Mutating a minibinder against a bacterial FMN reductase-like protein

The site on this target, a bacterial NADPH-dependent FMN reductase-like domain-containing protein, posed a problem of mixed chemistry. Aspartates and a glutamate lay among arginines and a histidine, around a run of glycines that offered little but backbone. A binder had to cover this surface while accommodating charges of both signs. All structures and binding effects here were computed from modelled interfaces, and none was measured.

Target sequence: MTTRILMICGSLRAGSTNEAALRTALEVLPPGAAGELYAGLGDLPHFNPDDDRDPLHPAVAALRAAIGAADALLFCTPEYAGALPGSFKNLLDWTIGGGEMHERPVAWINVASPAAPTGGGDAHASLRKVLGYASAGIVEKACARIPVTRRDVGPDGLVHDPAIRARIADAVTALVASR

Starting binder sequence: MSEAERIRRKIERLYRKAERGAKRGAKPDKRTGFSPNFLVRRLARILEVIAEDPEKLQSPNTQKFLQWLLQ

Structure prediction before any mutation:
């Protein structure tokens, strides 16, 4: 049985350190696990509760299907203006009415640079609250604070620093083990 | 029948009631605000979770939702 991890980057920004961390996470998954980087963040319609009914917008249906097929979710999000990015919060809004998040193992990796004003703390406090409303199964041991700067990202878009890679591997291993 | 089995059967009945309401376009419940579509999806997931691991019926998230729904 292969454990499937859906990885969701909260940034639309090209070359995001958050994306680099998740792409690195895909490479360091333990044996018996496979991952997928969610590609649809920019395709989601603005959340309107009036639209949360059948038939769903195709992008929303695809999001919910991907979550339902995943054994666990791994988030990596920047902090914009002291909060979650608007596009990422919009994705999370669509998960509330779906039910697929209920008791689904979830974790995050906070890669905010050491220079970030709250170290990504405000965004991740908000993420925790939202995941609570979604009734997700937060895997505390898999949640990690792993600073990554743009200098840490190689030309291939991956993090190669062995210490950073080891910490990412520990986080995804803990998430897989929670299954 | 055990208490867990009684609760599971109640969840199943609520699921079927919500499913019928969703098919006929019933409005959200005035007390809870829950729409039939929301209830169908959440209760279906809860049933899936407890079928895989019956101890998850006692999880804080499941119990919190059930207490809210049944008040």
């Amino acid at each position: 049985m292969t454990t499937r991890i859906l990885m969701i980057c909260g940034s639309l920004r090209a070359g995001s350190t958050n994306e680099a961390a998740l792409r690195t996470a895909l490479e360091v998954l333990p044996p018996g696990a496979a991952g997928e980087l969610y590609a649809g963040l920019g395709d989601l319609p603005h959340f309107n509760p009036d639209d949360d009914r059948d038939p769903l917008h195709p992008a929303v249906a695809a999001l919910r299907a991907a979550i339902g097929a995943a054994d666990a979710l791994l988030f990596c999000t920047p902090e914009y203006a002291g909060a979650l990015p608007g596009s990422f919060k919009n994705l999370l809004d669509w998960t509330i009415g779906g039910g697929e998040m209920h008791e689904r193992p979830v974790a995050w990796i906070n890669v905010a640079s050491p220079a970030a004003p709250t170290g990504g703390g405000d965004a991740h406090a908000s993420l925790r609250k939202v995941l609570g409303y979604a009734s997700a199964g937060i895997v505390e041991k898999a949640c990690a604070r792993i600073p990554v700067t743009r200098r840490d990202v190689g030309p291939d878009g991956l993090v190669h620093d062995p210490a950073i890679r080891a910490r990412i591997a520990d986080a995804v291993t803990a998430l897989v083990a929670s299954r | 029948m055990s208490e867990a089995e009684r609760i599971r059967r109640k969840i199943e009945r609520l699921y079927r009631k919500a499913e019928r309401g969703a098919k006929r376009g019933a409005k959200p419940d005035k007390r809870t605000g829950f729409s039939p579509n929301f209830l169908v999806r959440r209760l279906a997931r809860i049933l899936e979770v407890i079928a895989e691991d019956p101890e998850k019926l006692q999880s804080p998230n499941t119990q919190k939702f059930l207490q809210w729904l049944l008040q």

The 71-residue binder faced the site mainly with helix 2, which carried F38, R41, R42, R45, I46 and V49, with further contacts from S59 in a loop and from N61 and T62 in helix 4. Each mutant was made from, and compared with, the parent sequence, meaning the best design up to that point.

Mutant 1. N37->L was predicted to be helpful. In helix 2, the asparagine had only grazed target D52, R53 and D54, whereas the leucine settled against R53. An arginine has a hydrocarbon stem beneath its charged tip, and covering it was probably worth more than a loose polar contact. This mutant became the parent sequence.

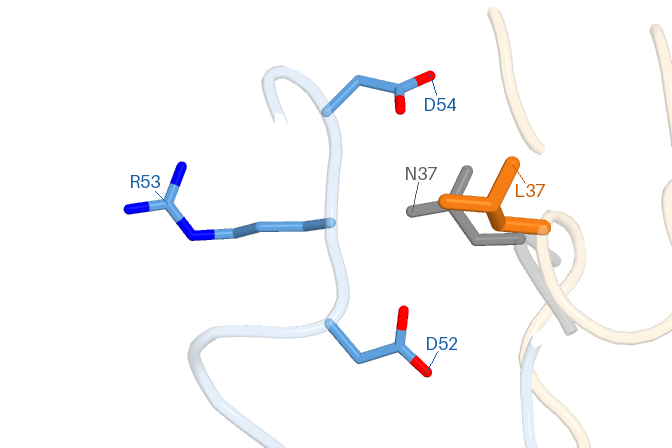
N37->L near target D52, R53 and D54, with the old side chain gray, the new one orange and the target's residues blue. Dashes in these pictures mark polar contacts in a single prediction; a bond that most other predictions lack is treated as absent in the text.

Mutant 2. F38->Y + N61->G came out far behind in the prediction, with no reliably placed complex. In the parent sequence, F38 rested on target G97, while N61 lay against target S135 and hydrogen-bonded to the backbone of S135 and A136. Glycine could not supply those side-chain bonds, and tyrosine added a hydroxyl that might have been hard to accommodate. Either could have been responsible.

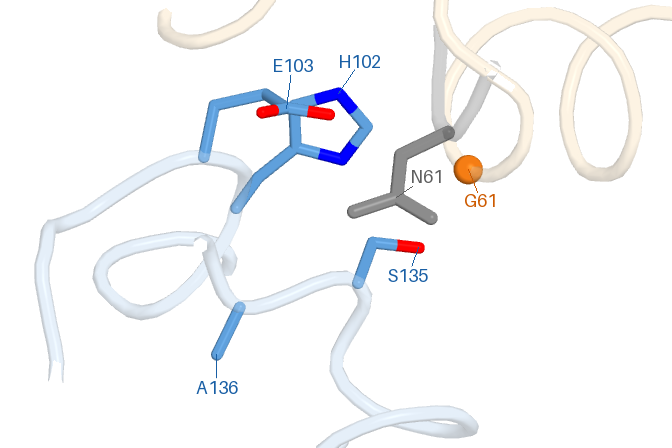
N61->G with target H102, E103, S135 and A136.

Mutant 3. R42->M was predicted to be very damaging, and the binder no longer had a well-defined position. R42, in helix 2, had lain against target H102 and hydrogen-bonded to S135. Methionine is also long and flexible but has neither charge nor a hydrogen-bond donor in its side chain, which suggested that the polar tip mattered here.

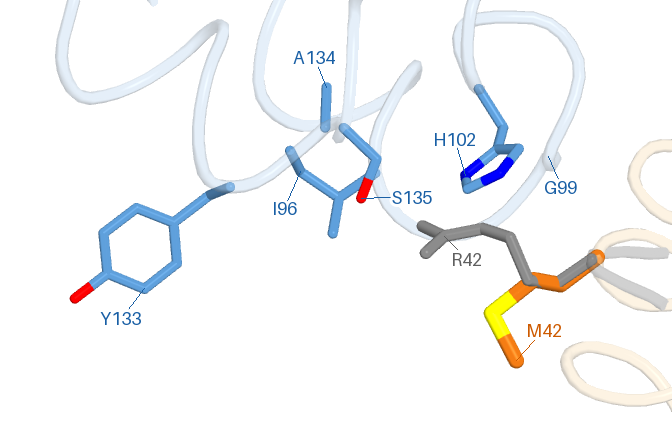
R42->M laid onto the parent's pose, with target I96, G99, H102, Y133, A134 and S135.

Mutant 4. R41->K + R42->K + R45->M fell far behind in the prediction and gave no trustworthy complex. R41 had formed salt bridges with target D52 and D54, bonded to the G97 backbone and rested on G98. R45 had covered target G99 and H102 and bonded to the H102 backbone. Lysine kept the charge at 41 and 42, but not arginine's flat, branched array of donors. With all three arginines changed, the loss could not be assigned to one.

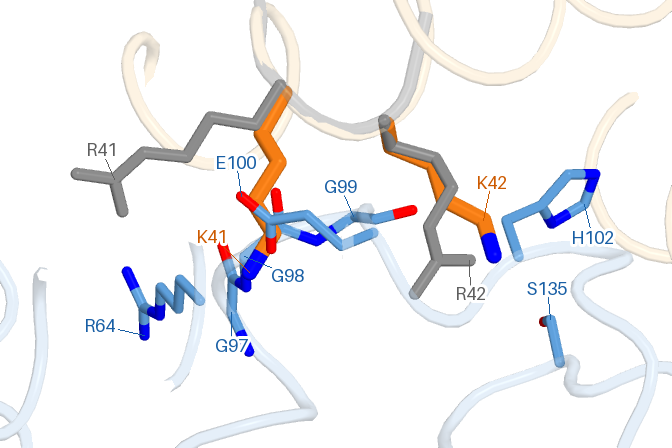
R41->K and R42->K laid onto the parent's pose, with target R64, G97, G98, G99, E100, H102 and S135.

Mutant 5. R45->Y + V49->P + K56->R was predicted to be severely harmful, leaving the binding mode uncertain. Binder V49 had leaned on target E103, which K56 in helix 3 only brushed. Tyrosine may have been unable to reproduce R45's bond to the H102 backbone, and proline, lacking a backbone NH, may have distorted helix 2. The effects were not separable.

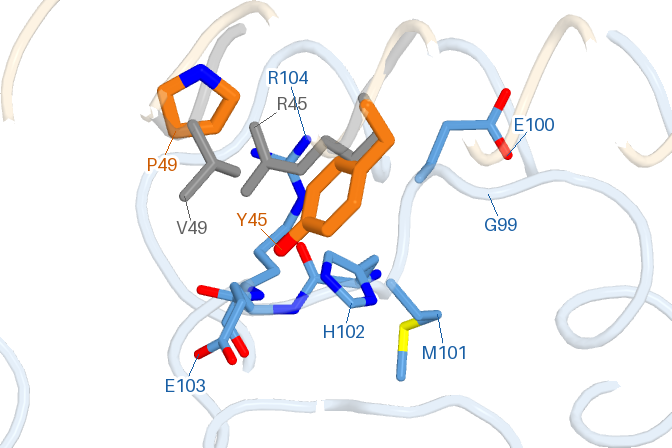
R45->Y and V49->P laid onto the parent's pose, with target G99, E100, M101, H102, E103 and R104.

Mutant 6. A44->G was predicted to be harmless, with no clear gain or loss. Although position 44 belonged to helix 2, neither residue there made lasting contact with the target. Glycine generally weakens a helix, but no such cost was evident. The parent sequence kept its alanine.

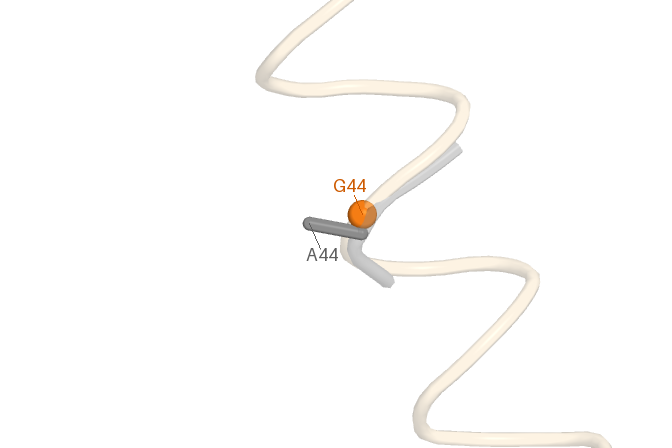
A44->G, with no target residue close enough to be drawn.

Mutant 7. R45->E came out far behind, with no dependable complex predicted. R45 sat near the like charge of target R104, so reversing its charge might have looked attractive. However, a glutamate side chain cannot donate a hydrogen bond to the H102 backbone, and it would also have been near the acidic target residues E100 and E103. Any attraction to R104 apparently failed to compensate.

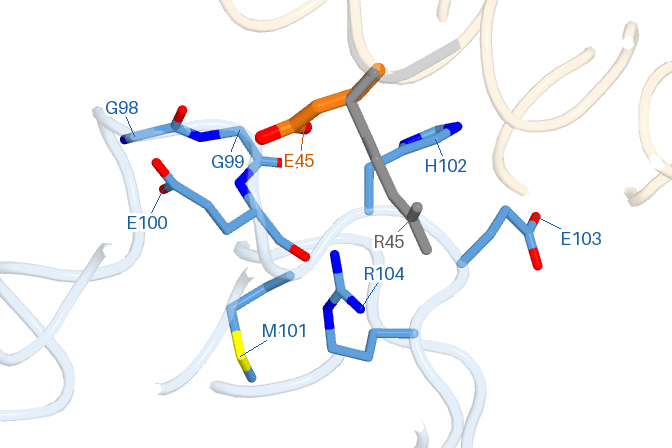
R45->E laid onto the parent's pose, with target G98, G99, E100, M101, H102, E103 and R104.

Mutant 8. L37->Q + R41->H + R42->T was predicted to be highly damaging, and the binder could not be placed with confidence. Glutamine returned a polar group to the contact with target R53. Histidine and threonine, both shorter than arginine and largely or wholly uncharged, were unlikely to maintain the links to target D52, D54 and S135. Each could have contributed.

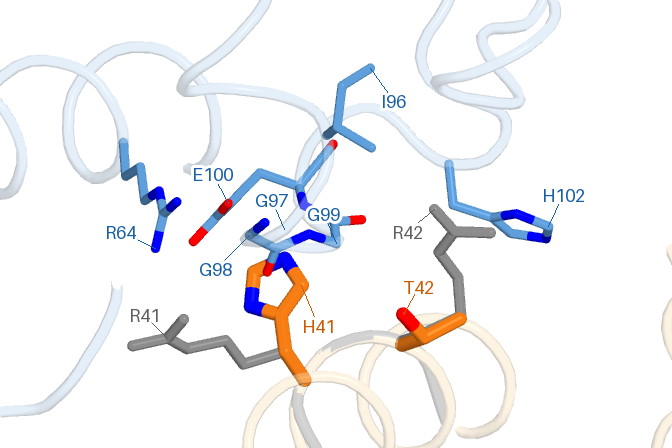
R41->H and R42->T laid onto the parent's pose, with target R64, I96, G97, G98, G99, E100 and H102.

Mutant 9. R41->K, now on its own, was predicted to be harmful. The lysine still rested on target G98 and stayed near the like charge of target R64, but it lost the salt bridges to D52 and D54 and the bond to the G97 backbone. Positive charge alone was evidently insufficient, probably because arginine's longer, forked tip could engage several partners. The loss was smaller than in mutant 4, implicating the other mutations there as well.

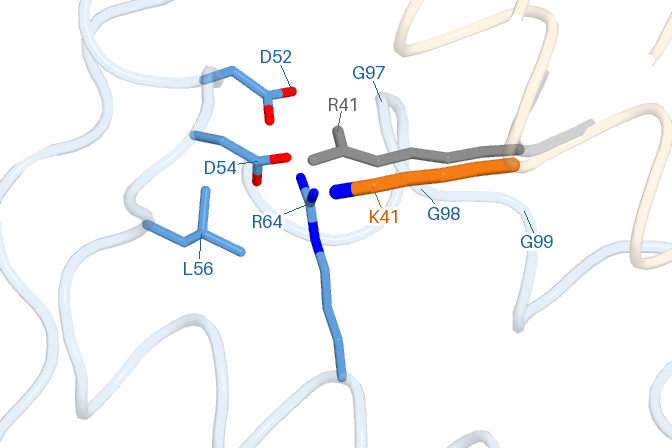
R41->K with target D52, D54, L56, R64, G97, G98 and G99.

Mutant 10. F38->R + N61->Y came out far behind in the prediction, without a credible binding mode. A charged side chain replaced the ring on target G97, and a bulky ring replaced the small amide that bonded to the backbone of target S135 and A136. As in mutant 2, both positions changed together, so neither could be singled out.

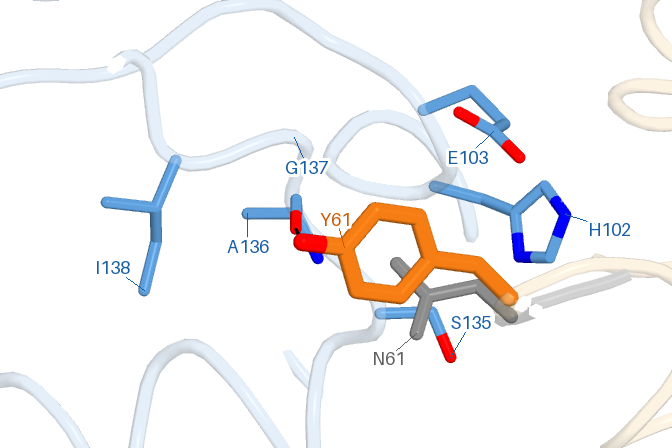
N61->Y with target H102, E103, S135, A136, G137 and I138.

Mutant 11. R42->H + R45->M was predicted to be strongly harmful, and no convincing complex emerged. Histidine probably lacked the reach for target S135, while methionine's side chain could not bond to the H102 backbone. Keeping R41 was not enough to make up for the two.

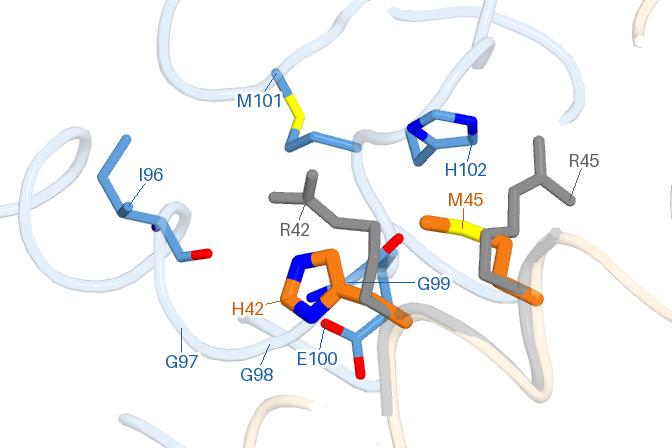
R42->H and R45->M laid onto the parent's pose, with target I96, G97, G98, G99, E100, M101 and H102.

Mutant 12. R41->G came out behind in the prediction. The salt bridges and backbone bond disappeared, leaving only faint contact with target G98 and G99. Elsewhere, binder L37 reached target L56, R42 met G99, and R45 bonded to the E103 backbone, but these gains did not offset the loss. As with lysine, the complex persisted, suggesting that R41 strengthened the modelled interface without being essential to positioning it.

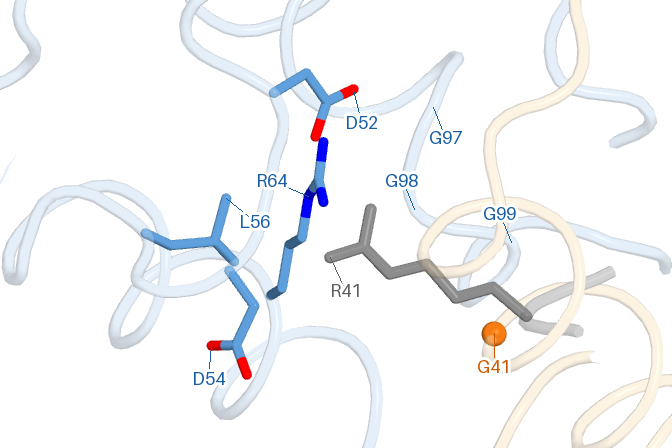
R41->G with target D52, D54, L56, R64, G97, G98 and G99.

Mutant 13. F38->V + P60->E was predicted to be advantageous. Valine kept the contact with target G97, and position 60 in helix 4 had no steady contact before or after. Binder F34 now met target I96, V49 reached H102, and R42 traded its packing against H102 for a bond to the Y133 backbone. The smaller residue at 38 may have let the binder settle differently, though replacing the proline could also have contributed. Both mutations entered the parent sequence.

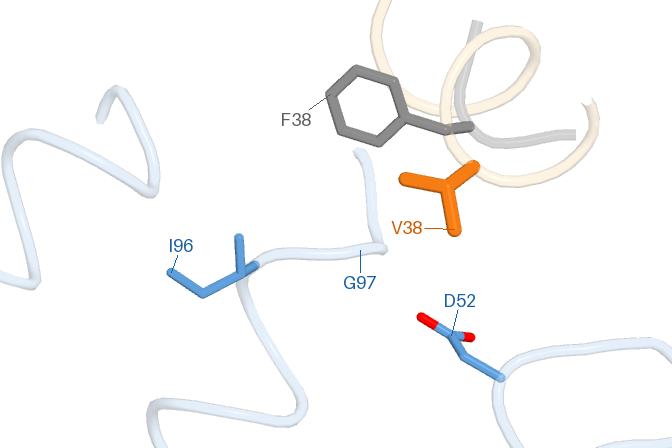
F38->V with target D52, I96 and G97.

Mutant 14. A22->V + I46->V + K64->R came out ahead in the prediction. Position 22 in helix 1 stayed clear of the target, and V46 touched target H102 as isoleucine had. The binder's new R64 in helix 4 just reached target G132, while N61 lost its bond to the S135 backbone. These contacts did not clearly explain the gain. All three mutations were carried forward.

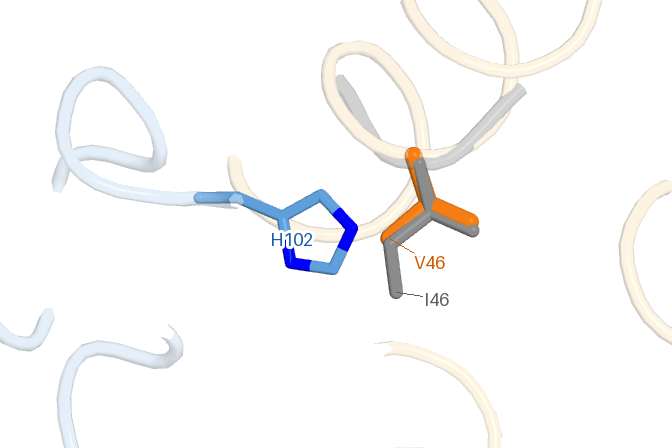
I46->V with target H102.

Mutant 15. L57->A + W68->M + L69->I was predicted to be helpful. Positions 57 in helix 3 and 69 in helix 4 made no sustained target contact in either form. Methionine took over tryptophan's contact with target Y133, and R42 gained one with A134. A flexible side chain may have fitted the tyrosine better, or the binder's own packing may have shifted, but no mutation was tested alone. This became the parent sequence.

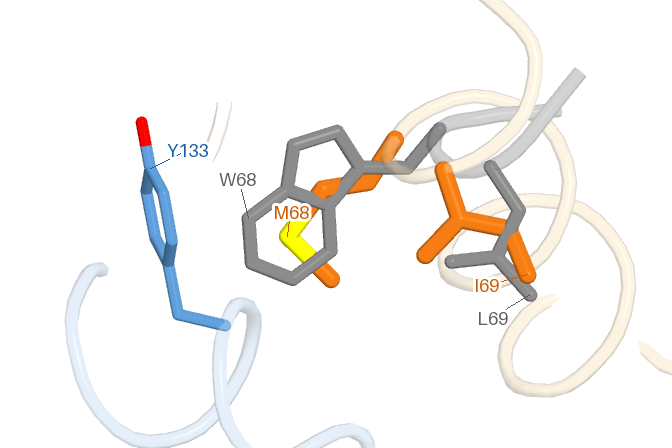
W68->M and L69->I with target Y133.

Mutant 16. R45->Q + T62->V was predicted to be very harmful, with the binder's placement left unresolved. By now T62 only skimmed target H102 and E103, whereas R45 still covered G99 and H102 and bonded to the H102 backbone. Glutamine can donate hydrogen bonds but is shorter and neutral. Mutant 7 made position 45 the likelier cause, although losing the threonine hydroxyl could not be excluded.

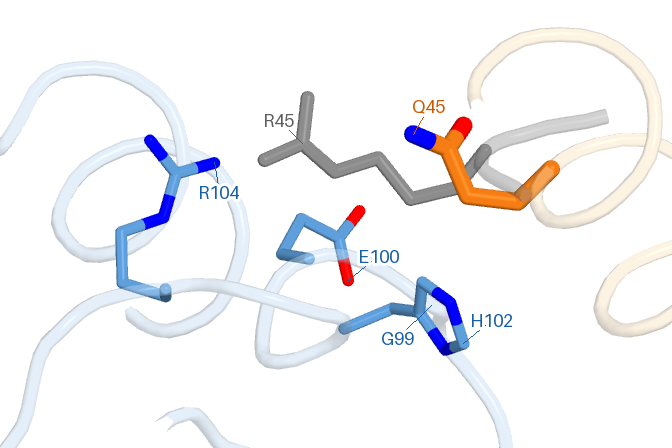
R45->Q with target G99, E100, H102 and R104.

Mutant 17. K56->H came out behind in the prediction. In this parent sequence, binder K56 lay against target E103 and formed a salt bridge with it. Histidine stayed in contact but offered only a hydrogen bond, suggesting that the glutamate was better served by a full positive charge.

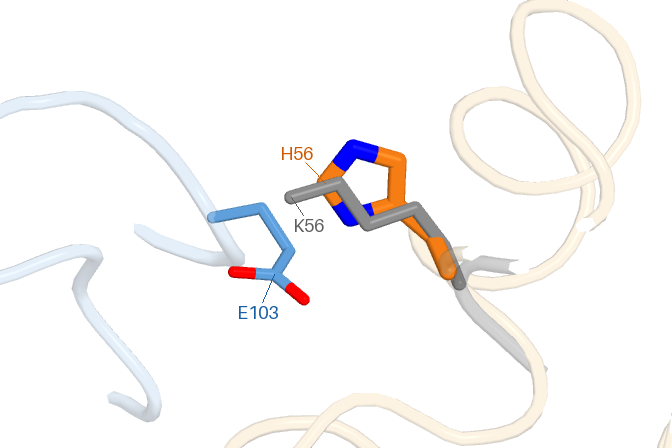
K56->H with target E103.

Mutant 18. R45->L was predicted to be severely damaging. Leucine rested on target G99 and E100 but lost both the packing against H102 and the bond to its backbone. Binder R42 gained contact with target G97 and T62 bonded to H102, while R41 left G98. Neither glutamate nor leucine benefited overall from removing the like charge near target R104, which pointed to arginine's reach and hydrogen bonding as the greater need.

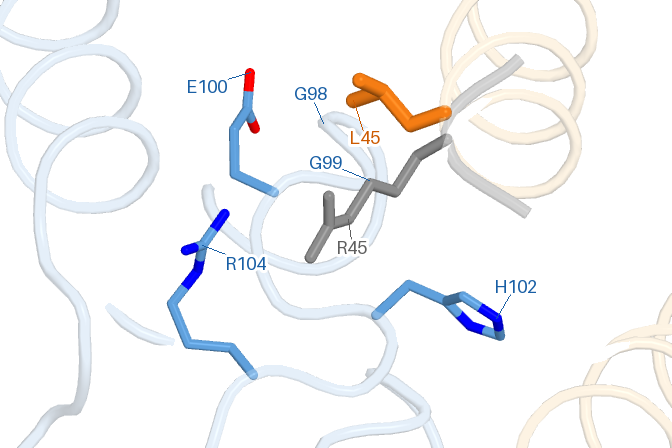
R45->L with target G98, G99, E100, H102 and R104.

The best design overall was mutant 15, which came out far ahead of the start in the prediction and had a confidently modelled interface. It carried A22->V + N37->L + F38->V + I46->V + L57->A + P60->E + K64->R + W68->M + L69->I.

Final binder sequence: MSEAERIRRKIERLYRKAERGVKRGAKPDKRTGFSPLVLVRRLARVLEVIAEDPEKAQSENTQRFLQMILQ

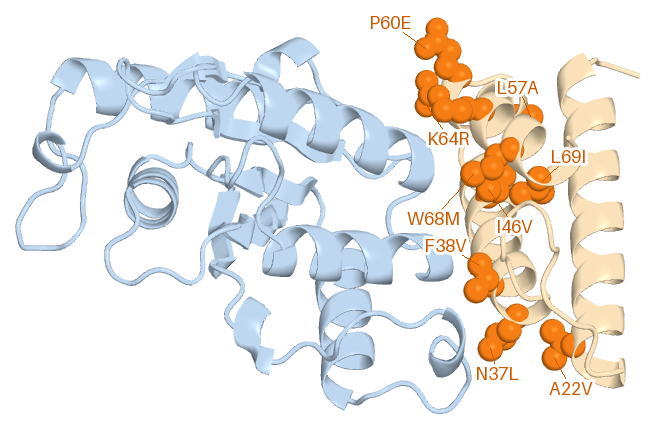
The whole final complex, with the target pale blue, the binder pale orange and the side chains that differ from the start as orange spheres.

For this target, the predictions favored three arginines on binder helix 2. In the final model, R41 paired with target D52 and D54. R42 bonded to S135 and the backbone of I96 and Y133, and R45 covered G99 and H102 while bonding to the H102 backbone. Target E103 was best matched by lysine at binder position 56, with hydrogen bonds from S59 and N61, although S59 was never varied and N61 never alone.

Around these polar contacts, the favored design placed nonpolar side chains: F34 on target I96, L37 on R53, V38 on G97, V46 and V49 on H102, and M68 on Y133. Of these, only leucine at 37 was shown to be advantageous by itself.

The predictions argued against replacing any of the three arginines, especially R42 and R45, against treating lysine as equivalent at 41, and against giving up the charge at 56. Nearby like charges on target R64 and R104 were no reason to remove arginines that were making good contacts.